# Redesigning a minibinder against a DUF2171 protein

The target was a DUF2171 domain-containing protein from Myxococcota.

Target sequence: MAFHVQVGDQLFLEEGGEEIGAVRKVANDHLVVYVEAAGDFVVPGPWVRAAHDGKVVLDPAKVDASFLAAAAGAHERESEEAHRGEA

Starting binder sequence: SEIKKVEVYVENGNVILVAYDEDGNPVKLAYPVKKIDAYKALREMGKYVPPEYMMKMRRALKKLLKELKQ

All structures, and all judgments of whether a replacement strengthened, weakened or preserved binding, were computed rather than measured.

## 1. K4V and M55V

The short version for K4V with M55V: likely worse binding than the starting design, which remained the incumbent. On the binder's second helix, M55 had rested against target E19, G21, Y34 and E36, and the shorter valine reached the same residues. Binder position 4, on the first strand, had no lasting contact before or after. The contacts did not explain the decline.

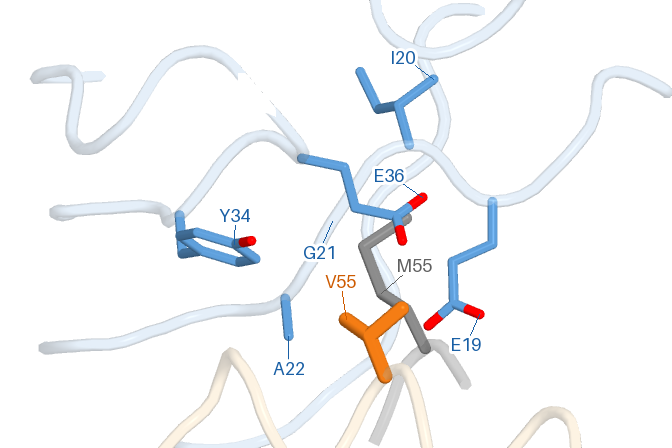
M55V beside target E19, G21, Y34 and E36, with the old side chain gray, the new one orange and the target's residues blue. Only one of the repeated predictions is pictured each time, with dashes for its possible hydrogen bonds; a bond that most other predictions lack is treated as absent in the text.

## 2. R43G, E52N and K56I

With R43G, E52N and K56I included, the binder was predicted to fall far behind the incumbent, and could not be placed reliably. Binder R43, on the first helix, had formed a salt bridge with target D9, as had second-helix E52 with target R24. Binder K56 had no stable partner, so erasing two charge pairs was the likelier cause.

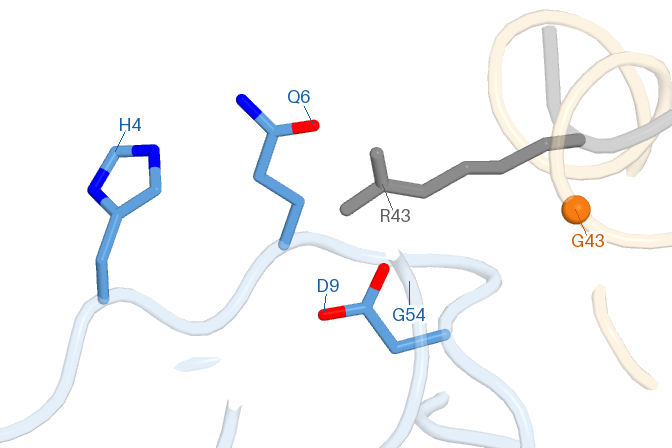
R43G beside target H4, Q6, D9 and G54.

## 3. V8A and M55H

V8A with M55H entered as a large predicted regression, with no dependable bound arrangement. Histidine's rigid, polar ring may have fitted poorly where flexible methionine had lain against target G21 and Y34. Binder V8 had only grazed target R84, although shrinking it could have disturbed the first strand.

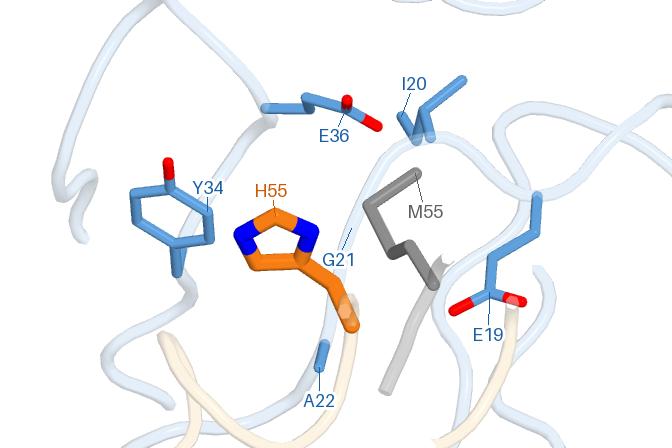
M55H beside target E19, G21, Y34 and E36.

## 4. K5V and R59Y

In short, K5V with R59Y likely bound far worse, and its position was uncertain. Binder K5 had leaned on target E86, while R59, on the second helix, had paired with target E36. Uncharged tyrosine cannot form that salt bridge, which may have contributed.

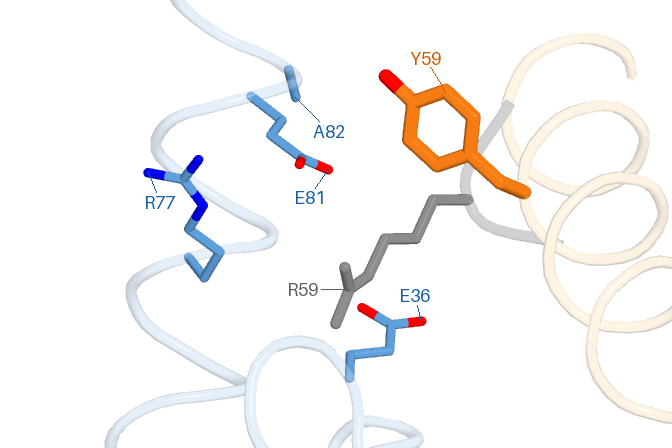
R59Y beside target E36, R77, E81 and A82.

## 5. M54I, M55Y and K56I

As long as it carried M54I, M55Y and K56I, the binder was expected to trail the incumbent badly. No convincing complex emerged. Of these second-helix neighbors, M55 had made the substantial contacts, while M54 merely brushed target G8. A bulky tyrosine may have crowded the surface around target G21 and Y34.

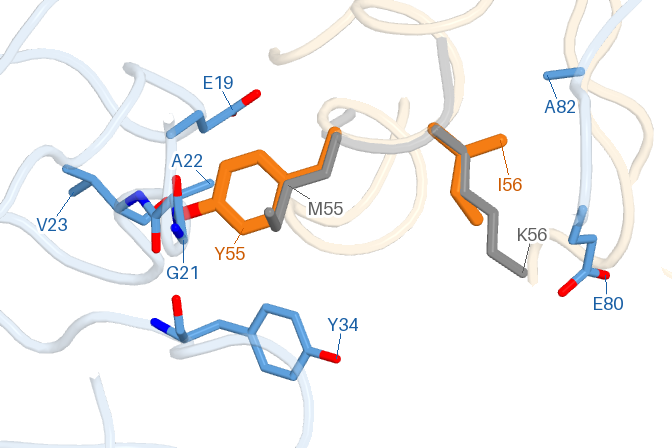
M55Y and K56I, overlaid on the incumbent's pose, near target E19, G21, Y34 and E80.

## 6. V6F, E7D and E52Y

Against the target, V6F, E7D and E52Y registered a steep computed regression, leaving the binding mode unresolved. Binder V6 and E7, on the first strand, had little or no contact to lose. Binder E52, however, had paired with target R24 and lain against Y34, and tyrosine lacked the charge for that pairing.

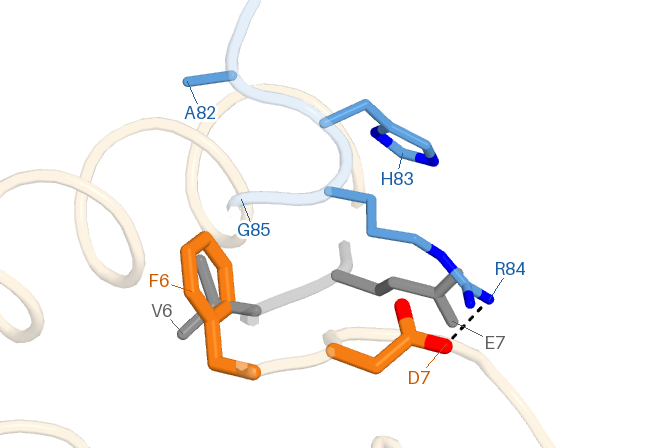
V6F and E7D near target A82, H83, R84 and G85.

## 7. E7Y and E52D

The verdict on E7Y with E52D: likely much worse binding, without a reliable placement. Aspartate kept the negative charge at binder position 52 but was one carbon shorter, so reach toward target R24 may also have mattered. The accompanying tyrosine could not be ruled out as the cause.

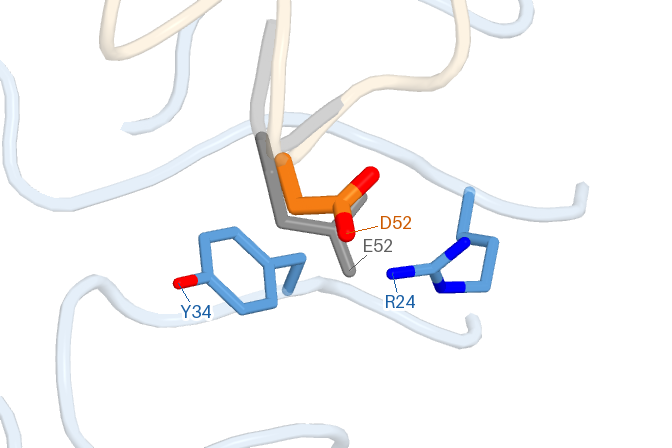
E52D beside target R24 and Y34.

## 8. A38K, M54I and M55V

With A38K, M54I and M55V included, the binder was predicted to outbind the incumbent by a wide margin, and all three were carried forward. On the first helix, A38 had lacked a partner, whereas K38 formed a salt bridge with target E19. Neighboring binder Y39 gained a hydrogen bond to that glutamate and settled against target Q10 and F12.

On the second helix, I54 lightly touched target Q10 and A22 as well as G8, and V55 kept target G21, Y34 and E36 but released E19. Binder R58 lost its bridge to target E19 and its hydrogen bond to the G8 backbone, and binder R43 left target G54.

Since M55V had also appeared in the weaker design 1, the new first-helix contacts seemed the best explanation, though no replacement was tested alone.

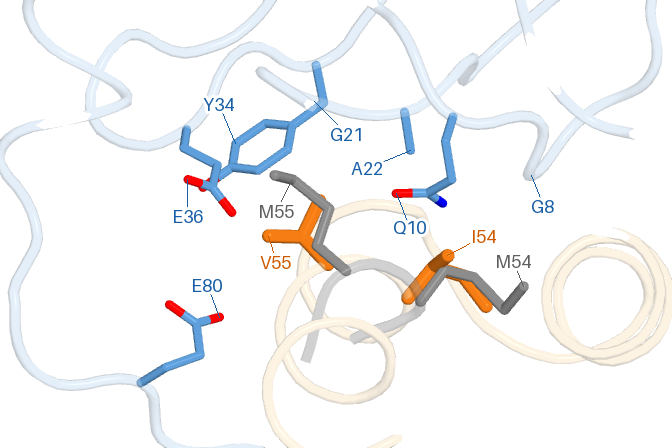
M55V and M54I beside target G8, Q10, G21, A22, Y34 and E36.

## 9. E7K and K56I

E7K with K56I entered as essentially no predicted change from the incumbent, which stayed. Neither binder position held a lasting contact before or after, plausibly why reversing one charge and removing another mattered little. This also suggested that K56I had not driven the losses in designs 2 and 5.

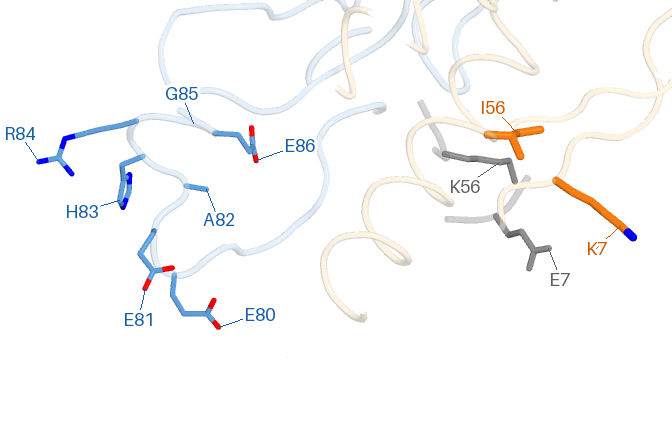
K56I and E7K near target E80 through E86.

## 10. E7K and V8A

The short version for E7K with V8A: likely no change in binding, and neither was kept. Binder position 7 remained unengaged, and alanine gave up only a glancing touch on target R84. In hindsight, M55H became the likelier culprit in design 3.

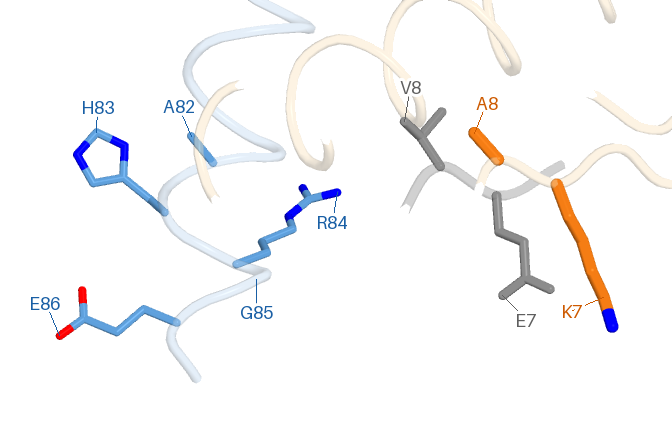
E7K and V8A near target A82 through E86.

## 11. P51M, V55S and R58L

Carrying P51M, V55S and R58L, the binder was expected to underperform severely, with no trustworthy fit. Binder P51 had nestled against target A22, R24 and Y34, and binder V55 had shared that tyrosine. In the incumbent, R58 hydrogen-bonded to target Q10 and bridged to E36, neither of which leucine can do. The second helix probably lost nonpolar packing and polar anchoring together.

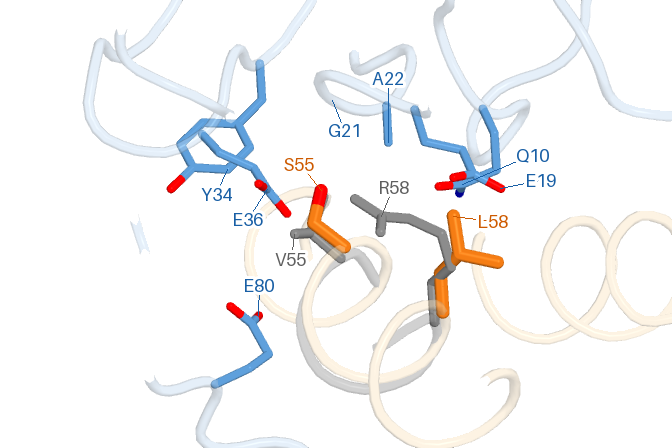
R58L and V55S, overlaid on the incumbent's pose, near target Q10, E19, G21, Y34 and E36.

## 12. R43Q, P51V and V55A

R43Q, P51V and V55A together marked a large predicted regression and gave no settled complex. Glutamine removed the charge facing target D9, valine replaced proline's compact ring, and alanine offered less surface to target G21 and Y34. Any of these could have contributed.

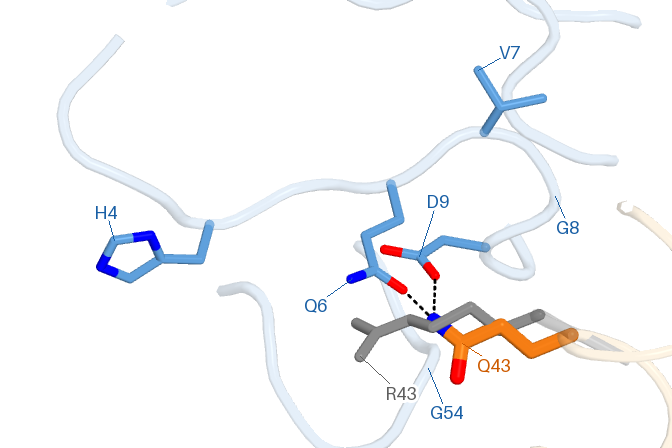
R43Q beside target Q6, D9 and G54.

## 13. E7N, K38R and R43S

Put briefly, E7N, K38R and R43S likely made binding far worse. Binder position 7 stayed out of contact, and R38 preserved the bridge to target E19. Binder S43 traded arginine's salt bridge with target D9 for a hydrogen bond and no longer lay against Q6. That trade was the most evident explanation, despite new packing between binder K40 and target D53.

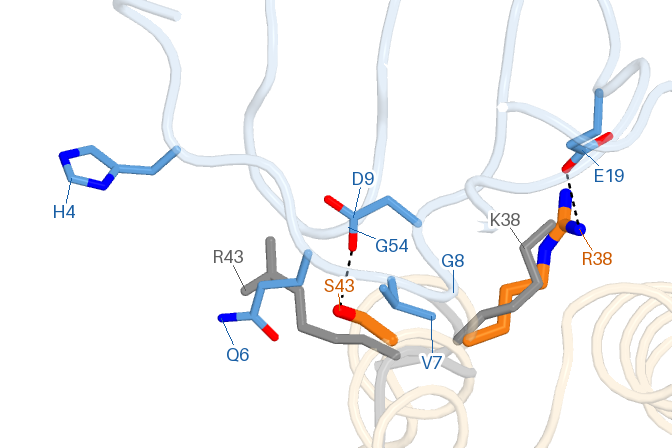
R43S and K38R beside target Q6, D9, E19 and G54.

## 14. K5H, E52F and A60L

As long as K5H, E52F and A60L were included, modelled binding lagged far behind the incumbent's, and the binder's location was unclear. Binder K5 and A60 had no persistent contacts in the incumbent. Suspicion therefore fell on phenylalanine, which could not replace glutamate opposite target R24.

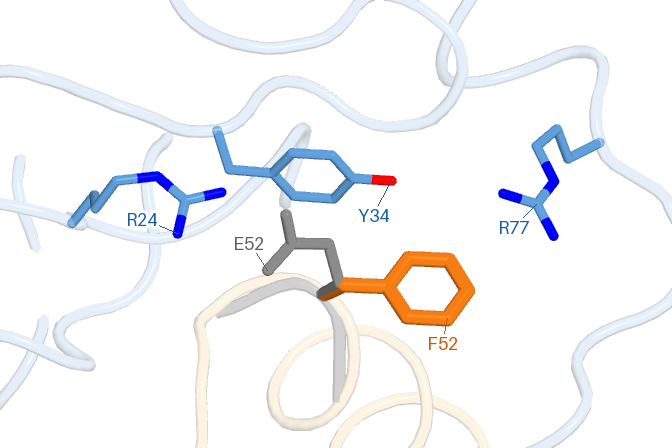
E52F, overlaid on the incumbent's pose, near target R24, Y34 and R77.

## 15. L42A and K62V

L42A with K62V entered as a major computed regression, lacking a credible placement. Binder L42, on the first helix, had pressed against target Q10, while second-helix K62 had skimmed target E19. Losing leucine's bulk or lysine's charge may have mattered more than these modest contacts suggested, perhaps by unsettling the binder's own helices.

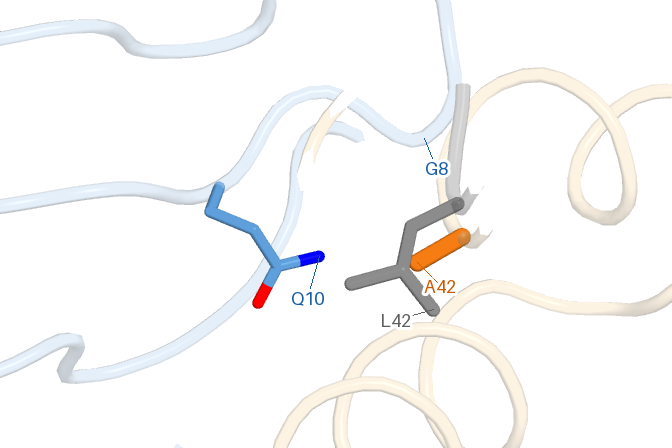
L42A, overlaid on the incumbent's pose, near target G8 and Q10.

## 16. L29K and K40L

The short version for L29K with K40L: likely better binding, and this design became the incumbent. Binder K40 had only brushed target D53, whereas leucine packed against it. A snug fit may have been worth more than a loosely held opposite charge. Binder position 29, on the third strand, made no lasting contact either way, but an indirect contribution remained possible.

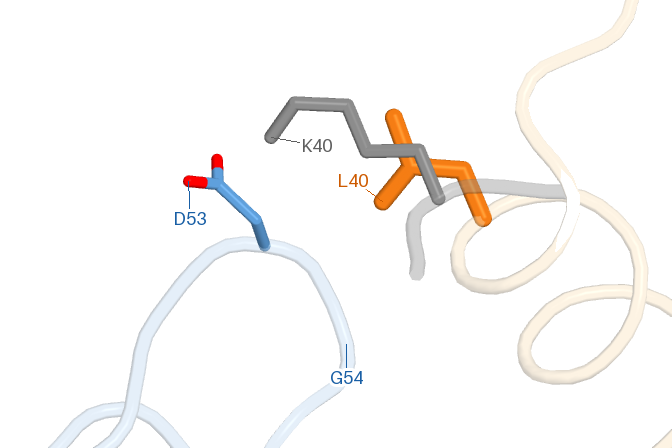
K40L beside target D53 and G54.

## 17. Y39F and R58K

With Y39F and R58K, the binder was predicted to fall well short of the incumbent, a large loss with no reliable pose. Phenylalanine lacked the hydroxyl through which binder Y39 could hydrogen-bond to target E19. Binder R58 had bonded to target Q10 and bridged to E36 and E78, a network that lysine's single amino group would struggle to maintain. Either seemingly conservative replacement could have been costly.

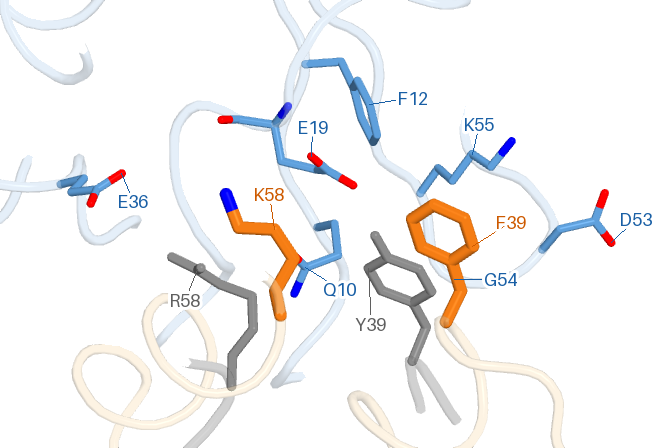
Y39F and R58K beside target Q10, F12, E19 and E36.

## 18. K38M, L40I and V55L

K38M, L40I and V55L registered a large predicted regression, with the complex left undefined. Methionine could not keep lysine's salt bridge to target E19. The other replacements changed branching against target D53 and added bulk against target G21 and Y34, so poorer fit may have compounded the lost charge.

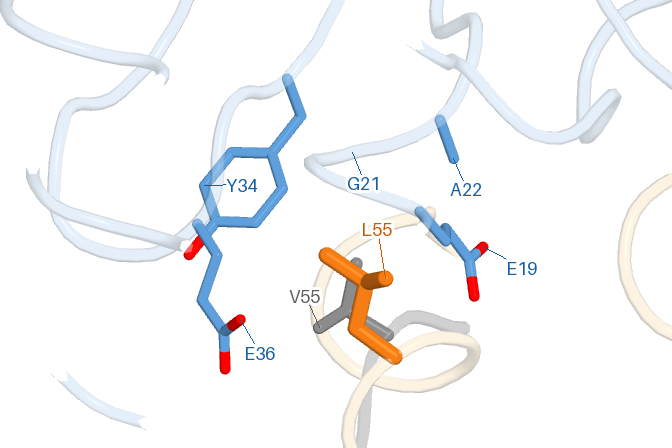
V55L beside target E19, G21, Y34 and E36.

## What this target wants from a binder

Design 16 was the best overall. It carried L29K, A38K, K40L, M54I and M55V, had a confidently modelled interface, and was predicted to bind far better than the start.

Final sequence: SEIKKVEVYVENGNVILVAYDEDGNPVKKAYPVKKIDKYLALREMGKYVPPEYIVKMRRALKKLLKELKQ

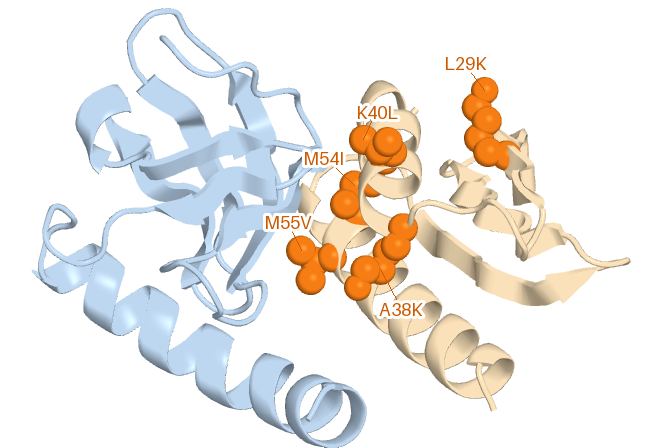
The final complex, with the target pale blue, the binder pale orange and side chains that differ from the start as orange spheres.

The predictions favored an interface carried by two helices, although the preferences at single positions were inferred from grouped replacements. On the binder's first helix, they favored a positive charge at 38 for target E19, tyrosine at 39 for target Q10, F12 and E19, and arginine at 43 for target D9. Leucines at 40 and 42 supplied packing against target D53 and Q10, respectively.

On the second helix, they favored proline at 51 and a modest nonpolar side chain at 55, both against target Y34, with glutamate at 52 reaching target R24 despite the like charge of nearby target D40. Binder R58, R59 and K62 supplied positive charge to the acidic patch of target E19, E36 and E78.

The predictions disfavored designs that neutralized or shortened the salt-bridging side chains, trimmed binder Y39 or L42, or put rings at binder positions 52 or 55. Replacements confined to binder positions 7, 8 and 56 offered no predicted gain.